Nanobody designs against the cellulose biosynthesis protein BcsD

The starting design was a 121-residue nanobody modelled against BcsD from Nevskiaceae. The binding effects described here, like the structures, are model predictions and may differ from what experiments would show.

Target sequence: MEMQGVQEAEQFFERNRPRVTAVLPVLKAMATELLGHVGDEQLRALFHAAGVRLAEVYPVGKIERLGELEQAAREWLAINDWGWLKIEHHDDAVDFIHGDAPLEAWFGEAGLAWSSSLFEGLYATWIRQLGADDRLQLRQIRLTDRPARELRYRLTHESRFQ

Starting design: QVQLQESGGGLVQPGGSLRLSCAASGRIYRIVRASWFRQAPGKEREFVAVAHWIFGLTFYADSVQGRFTVSRDDAKNTVYLQMNSLKPEDTAVYYCAIKIRGSTGQFEEYWGQGTQVTVSA

Predicted starting complex, target first:
């Protein structure tokens, strides 16, 4: 029966929680090795591309409003322990604010600058799936009156980025 | 098959108002983006306004900011350009371009044939 399969999955997660945590030292070692081979700009491009592929594996489906995207993404991020999303509306932009992402735990403090492009690629691809054309872009930004570690991705017309 | 019908143009005195309509008929699930362009005689076509409704984002050319407003009526599959405080410089043929989402989730774009707006004393 289908109910037994769900119960077995829940028991699997309980038994394997320590094993998932043990993967973290391997991820850190791989990140250290990667930094020895490529620069920060190349790493940002790589993580952006990984985010694009992640959105292709986990598409947003038939979502009709931005609030539905916020809710679905928040649930999906929570299930994966990847933090949370808040969407802020402004007169000429929409900001995706991503909190409690485990990027520093995985890649160290220095790694936040390039690994955060993972979510840029993810969110940029999701807004394309919702019908954004090439003139409406999502890019990571930093606001001078906000903490330096804040992950903020702004959706607006391409001309508003300079 | 989708067809666009533009209306609402005409002759108006400076300071007056007009409301352009761009009505879409056919198999339309939802209008997701509307753009307005205009072309005055002897000039290049220029951007006027765009509304991206899923994202709640609307952008206007500087020359019309604060005077023109884009809106829609989903029940009628119609988009509007409300033009207030009209100036002789607003004289042009106005074109709408509408992006729709079809019943299977695909996006399609359609252009209207244009409607004349003339602002003269």
């Amino acid at each position: 029966m289908e109910m037994q399969g769900v119960q077995e999955a829940e028991q699997f997660f309980e038994r394997n929680r320590p094993r998932v945590t043990a993967v973290l030292p391997v991820l850190k070692a791989m990140a250290t090795e990667l930094l020895g081979h490529v620069g920060d700009e190349q790493l940002r491009a790589l993580f952006h591309a990984a985010g694009v592929r992640l959105a292709e594996v986990y598409p947003v489906g038939k979502i009709e409003r931005l609030g539905e995207l916020e809710q679905a993404a928040r649930e999906w991020l929570a299930i994966n322990d990847w933090g949370w999303l808040k969407i802020e509306h402004h007169d000429d932009a929409v900001d995706f604010i991503h909190g409690d992402a485990p990027l520093e735990a995985w890649f160290g403090e220095a790694g936040l600058a390039w690994s955060s492009s993972l979510f840029e690629g993810l969110y940029a691809t999701w807004i394309r799936q919702l019908g954004a054309d090439d003139r409406l872009q999502l890019r990571q930004i930093r606001l001078t009156d906000r903490p330096a570690r804040e992950l903020r991705y702004r959706l607006t017309h391409e001309s508003r980025f300079q | 098959q989708v067809q666009l019908q533009e209306s609402g143009g005409g002759l108006v005195q400076p300071g007056g108002s007009l409301r352009l309509s761009c009505a879409a008929s056919g198999r339309i699930y939802r209008i997701v983006r509307a753009s307005w362009f205009r072309q005055a005689p002897g000039k290049e076509r220029e951007f006027v306004a765009v509304a991206h409704w899923i994202f709640g984002l609307t952008f206007y050319a500087d020359s019309v900011q604060g005077r023109f407003t884009v809106s829609r009526d989903d029940a009628k599959n119609t988009v509007y350009l409300q033009m207030n405080s009209l100036k002789p410089e607003d004289t042009a043929v106005y074109y709408c371009a509408i992006k729709i989402r079809g019943s299977t989730g695909q996006f399609e774009e359609y252009w209207g044939q244009g409607t004349q707006v003339t602002v003269s004393a």

Numbering is sequential along each chain rather than by an antibody scheme. The binder's CDR2 supplied most of the packing: Phe55 sat among the target's Leu66, Ile127, Leu130, Leu136 and Leu155, with binder residues His52, Ile54, Leu57 and Phe59 on the surrounding surface. In CDR1, Tyr29 and Arg30 met the target's Glu64, and Arg33 paired with its Asp133. CDR3 reached the target's Ile63, Leu130 and Gly131. Each design below was made from the working design, meaning the best so far, and compared with it.

After R33E, L57K and F107L, the binder was predicted to bind far more loosely, and the edits were discarded. No reliable pose emerged. Binder Leu57 had rested on the target's Ala93, Val94, Leu136 and Leu155, so burying a lysine's charge there was a plausible cause, though the other edits could have contributed.

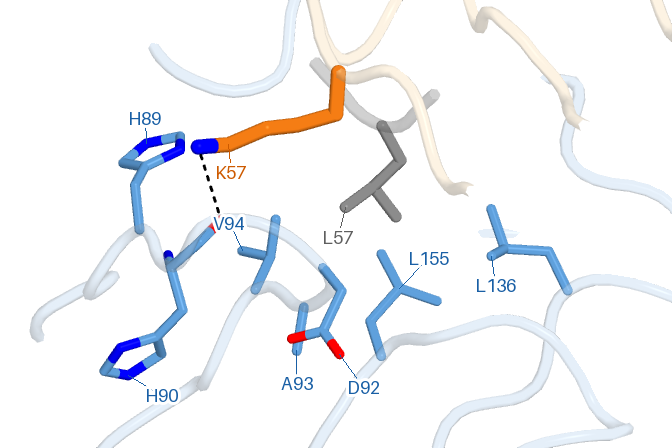
L57K beside target Val94, Leu136 and Leu155, with the old side chain gray, the new one orange and target residues blue. These views use one predicted model apiece and draw its polar contacts as dashes; the description keeps to bonds found in a majority of the models.

The Y29N variant was predicted to bind about as well, and the working design stayed unchanged. Asparagine kept the hydrogen bond to the target's Glu64 but lost the tyrosine's packing against it, suggesting that the ring added little.

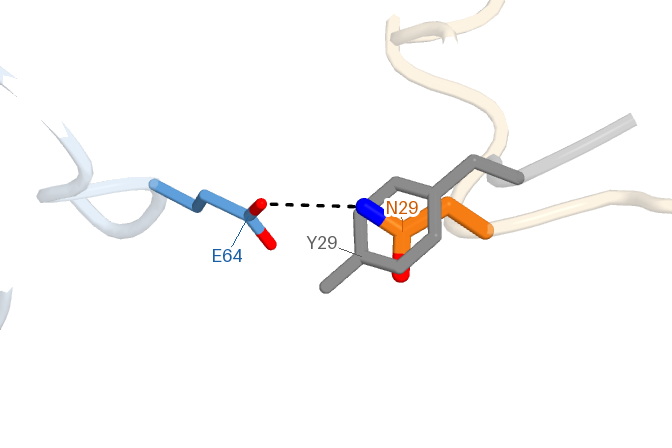
Y29N beside target Glu64.

The Y29R, H52L and F59Y variant was dropped, with far worse predicted binding. It could not be placed with confidence, so no new contacts explained the loss. The edits had put a positive charge near the target's Glu64, replaced a ring lying on its Leu136, and added a hydroxyl to a ring packed against its Thr156 and His157.

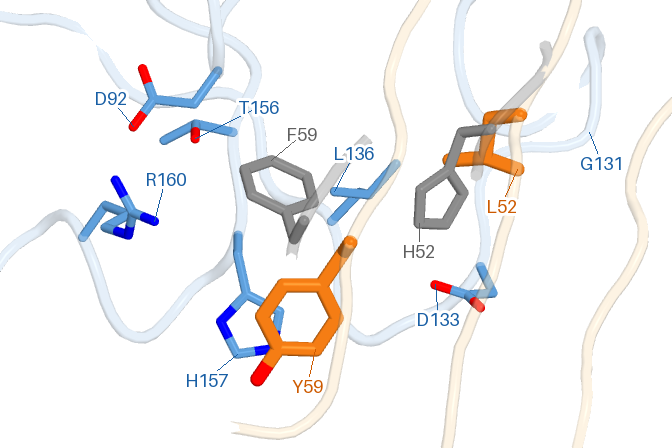
F59Y and H52L near target Asp92, Leu136, Thr156 and His157.

R33E, W53F and K99I were together predicted to enhance affinity, and became part of the working design. The binder's Arg33 had paired with the target's Asp133; Glu33 paired with its Arg135 instead, despite lying near the like-charged aspartate. Binder residues Ser35 and Val50 also reached Arg135. Ile99 gave up the lysine's hydrogen bond to the backbone of target Gly131, and position 53 made no lasting contact either way. Removing two positive charges may have let the binder settle against Arg135, but no edit was isolated.

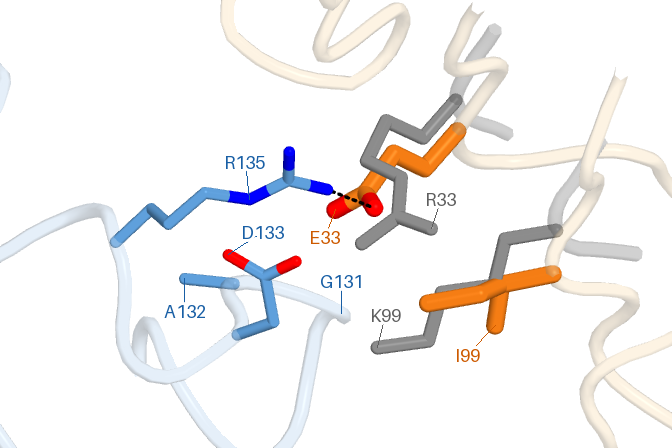
R33E and K99I near target Gly131, Asp133 and Arg135.

After E33H, F59Q and R101Y, the binder was expected to bind much more loosely, and none was retained. No dependable pose was found. The edits removed the acid that paired with the target's Arg135, the ring on its Leu136 and His157, and the arginine bonded to its Ile63 backbone. Any of these could have mattered.

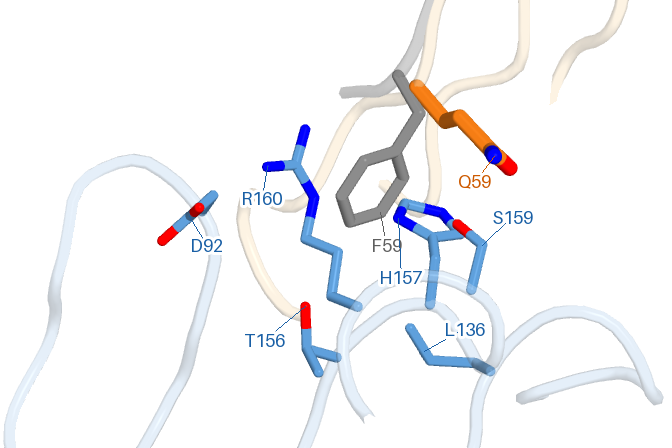
F59Q near target Asp92, Leu136, Thr156 and His157.

The H52F, G56E and S103R variant was computed to bind better and became the working design. Binder Phe52 covered the target's Arg135 as well as Leu136, a suitable place for an aromatic face. Glu56 packed against the target's His89, and the backbones of binder residues 55 and 56 hydrogen-bonded to that histidine. Binder Ile54 gained a backbone bond to target Leu66, while Arg103 made no persistent contact. The gain probably came from a better-seated CDR2, although the edits were not separated.

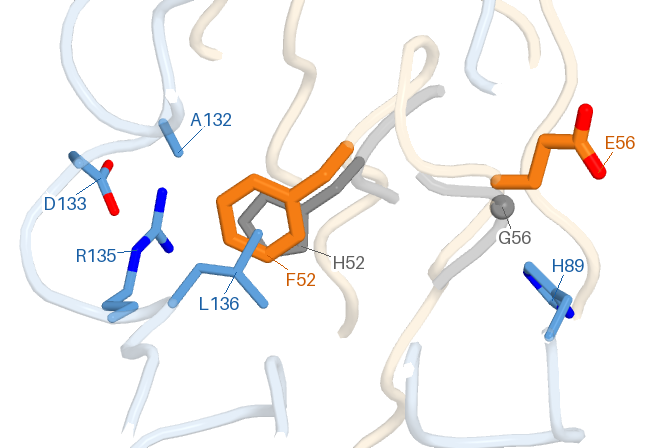
H52F and G56E near target His89, Arg135 and Leu136.

The R30Y, F55W and F107V variant was set aside, with worse predicted binding. Binder Tyr30 traded a salt bridge with the target's Glu64 for packing and a bond to its backbone, and Val107 lost the phenylalanine's contact with target Gln129 and Leu130. Trp55 reached further, to the target's Leu69 and Phe96, but neighbouring binder Leu57 came off Leu136 and Leu155. The larger ring may have displaced as much packing as it added.

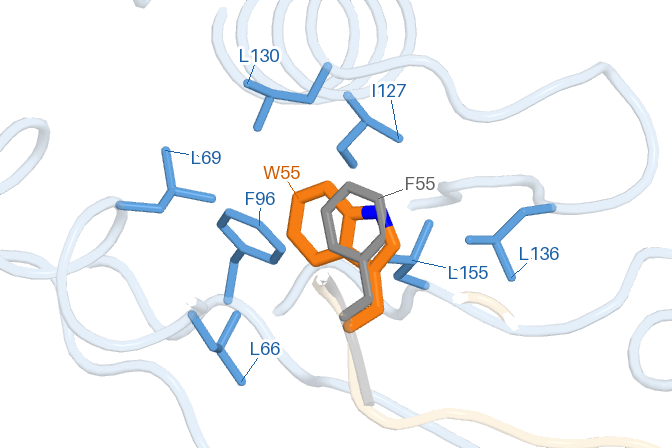
F55W among target Leu66, Leu69, Phe96, Ile127 and Leu130.

F52M was predicted to reduce affinity sharply and was not kept. Methionine still packed on the target's Leu136 but left Arg135, and the binder's backbone bond to target Leu66 disappeared. As a single edit, this suggested that hydrophobicity alone was insufficient at position 52, and that the flat ring against the arginine mattered.

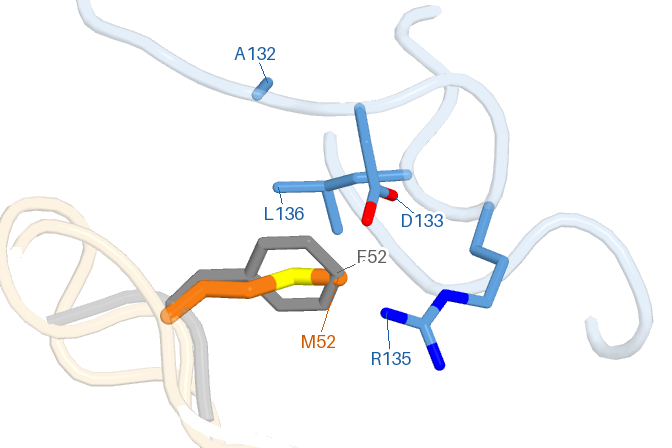
F52M near target Arg135 and Leu136.

After R101K, the binder was expected to bind as before, and the arginine stayed. It had bonded to the backbone of target Gly61 and packed on Lys62, whereas lysine only grazed Gly61 and Gln129. The backbone bond to target Leu66 was lost here too, so that bond alone seemed unlikely to explain the cost of F52M.

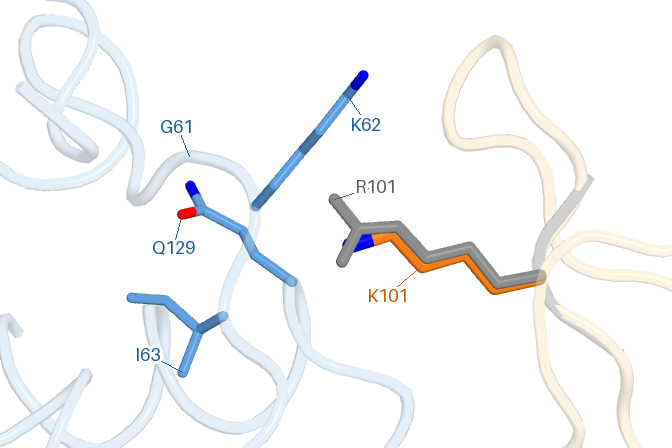
R101K near target Gly61, Lys62 and Gln129.

The S35R, F52I and I54F variant was computed to bind far worse and was abandoned. Binder Arg35 paired with the target's Asp133 but brought a positive charge beside Arg135, which lost its contacts with binder residues 33, 50 and 52. Phe54 spread across the target's Ile63 to Leu66, Leu69 and Leu130, yet that wider packing evidently did not compensate.

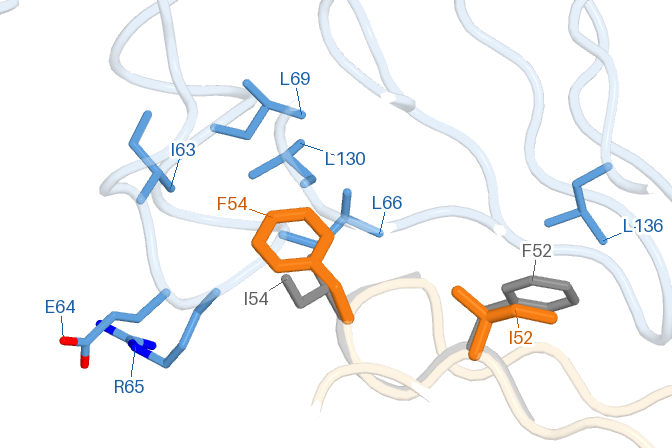
I54F and F52I near target Ile63, Leu66, Leu69, Leu130 and Leu136.

The R30S, E33R and F107P variant was dropped, as predicted binding was worse. Binder Ser30 could not keep the salt bridge to target Glu64, and Pro107 lost the packing on the target's Gln129 to Gly131. Arg33 regained target Asp133, but faced Arg135 with a like charge. Each change was a plausible contributor.

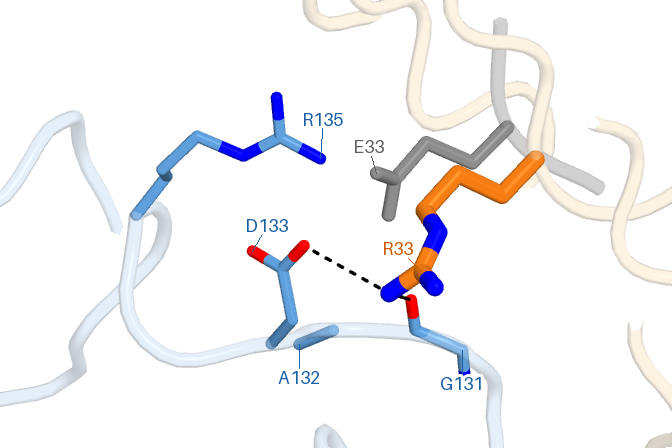
E33R near target Gly131, Asp133 and Arg135.

V32L, I54V and F59N were together predicted to reduce affinity and were left out. Binder Leu32 only brushed the target, while the shorter Val54 touched its Leu130 instead of Glu64 and Arg65. Asn59 hydrogen-bonded to the target's His157 and Arg160 but gave up the ring's packing on Asp92, Leu136 and Thr156. The bonds to target His89 also went, so the new polar contacts apparently could not offset a shifted CDR2.

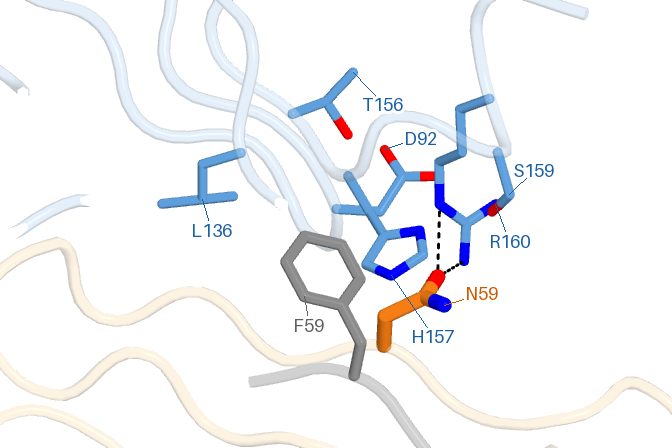
F59N near target Leu136, His157 and Arg160.

After E33R, I99K and T104S, the binder was predicted to bind far more loosely, so the working design stood. Two starting positive charges were back, and the target's Arg135 lost its salt bridge and its contacts with binder Ser35 and Val50. Arg33 paired with target Asp133, Lys99 made only glancing contact, and position 104 remained clear of the target. This supported the inference that Arg135 was the more valuable partner.

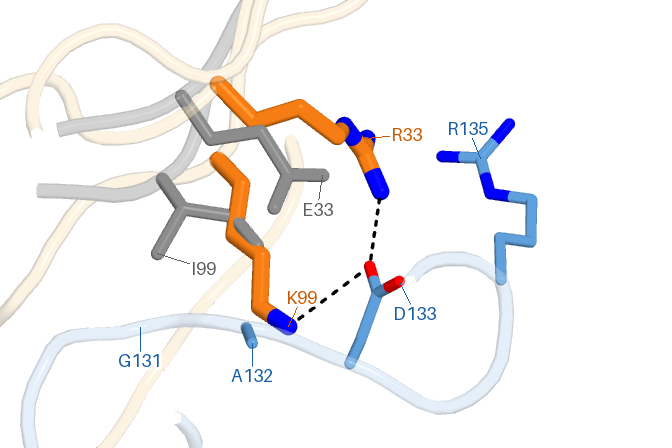
E33R and I99K near target Asp133 and Arg135.

The Y29D variant was predicted to bind better and became the working design. The tyrosine's hydrogen bond to target Glu64 gave way to a salt bridge with target Lys62. Asp29 lay near the like-charged Glu64, but binder Arg101 now paired with that glutamate and bonded to the target's Ile63 backbone. Since asparagine had made little difference in the starting design, the negative charge was the likely source of the gain.

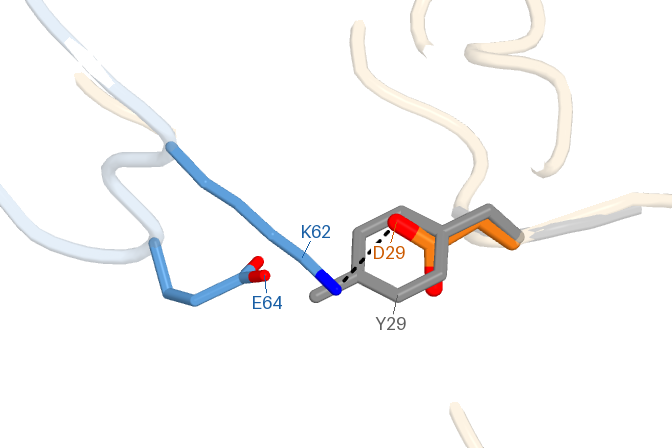
Y29D beside target Lys62 and Glu64.

The D29Y, F52E and I100V variant was rejected, with much worse predicted binding. Binder Tyr29 made no lasting contact, forfeiting the bridge to target Lys62, and position 100 stayed off the interface. Glu52 touched the target's Leu136 but formed no salt bridge with Arg135, so an opposite charge did not appear to substitute for the ring.

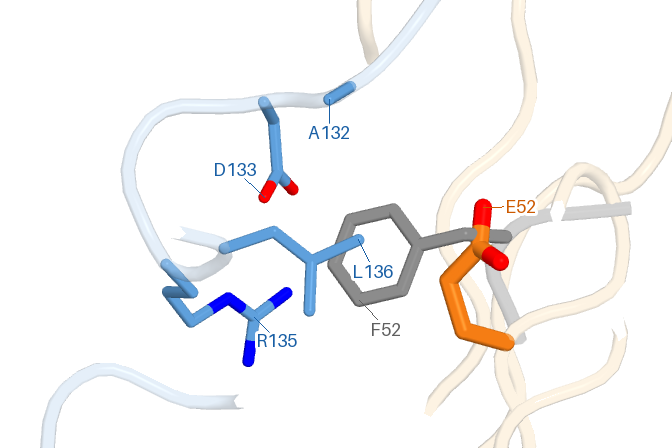
F52E near target Asp133, Arg135 and Leu136.

F55S was predicted to reduce affinity greatly and was not adopted. The phenylalanine had filled the space among the target's Ile127, Leu130, Leu136 and Leu155; serine touched only Leu66. Binder Glu56 turned from target His89 to Arg65, and the bridge to target Lys62 broke. These wider shifts from one edit suggested that Phe55 anchored the interface.

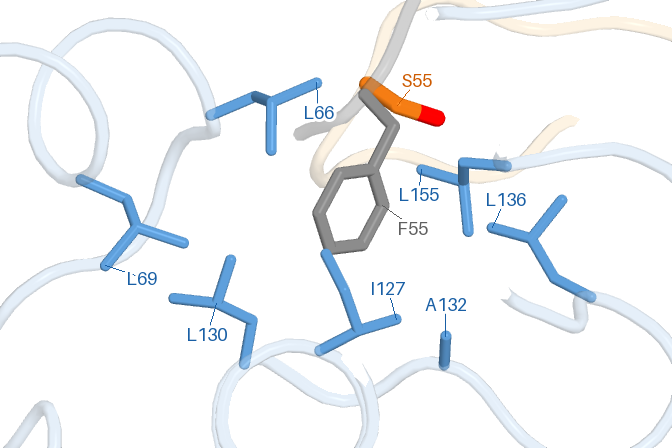
F55S among target Leu66, Ile127, Leu130, Leu136 and Leu155.

After V32P, the binder was predicted to bind more loosely, and valine was retained. Both side chains only skimmed the target's Leu130, so direct contacts did not explain the loss. Binder Arg101 moved from target Lys62 toward Arg128 and Gln129, perhaps because proline altered the shape of CDR1 and its neighbouring loop.

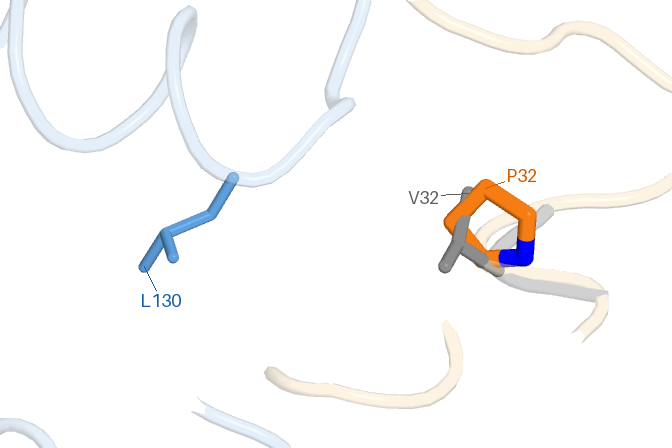
V32P beside target Leu130.

The F52R, I54H and F55G variant was computed to bind far worse and was discarded. It gave no trustworthy pose. The edits replaced the ring on the target's Arg135 with a like charge, made position 54 more polar and removed the side chain at 55, consistent with the earlier losses at 52 and 55.

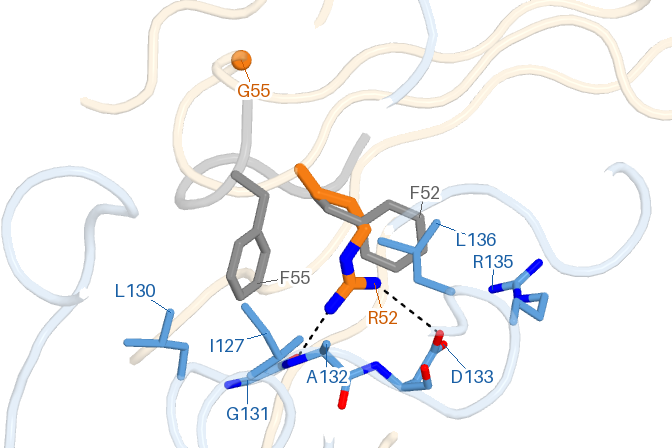
F52R and F55G near target Ile127, Leu130, Arg135 and Leu136.

The best design overall carried Y29D, R33E, H52F, W53F, G56E, K99I and S103R. It was predicted to bind far better than the start, with a confidently modelled interface.

Final design: QVQLQESGGGLVQPGGSLRLSCAASGRIDRIVEASWFRQAPGKEREFVAVAFFIFELTFYADSVQGRFTVSRDDAKNTVYLQMNSLKPEDTAVYYCAIIIRGRTGQFEEYWGQGTQVTVSA

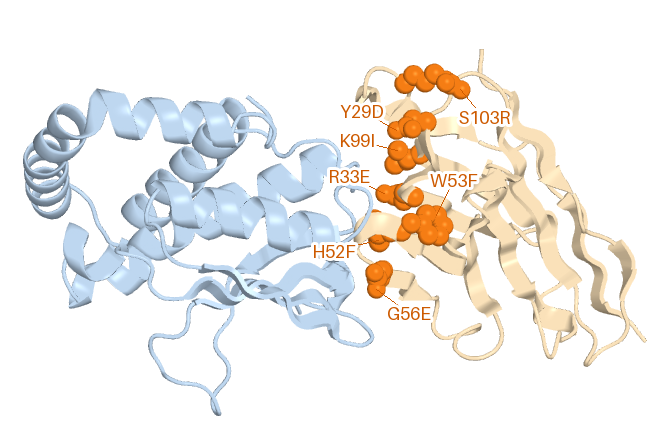
The final complex, with the target pale blue, the binder pale orange and side chains that differ from the start as orange spheres.

The predictions favored a hydrophobic CDR2 flanked by matched charges. The clearest requirements were Phe55 in the target's Ile127, Leu130, Leu136 and Leu155 pocket, and Phe52 against its Arg135 and Leu136. Acids suited binder positions 29 and 33, facing target Lys62 and Arg135, while Arg30 and Arg101 met target Glu64. Binder Ile54, Leu57, Phe59 and Phe107 completed the packing and Glu56 lay against target His89, though these were only changed alongside other edits. The predictions argued against shrinking position 55, losing the ring at 52, putting proline at 32 and, less directly, placing positive charge near the target's Arg135.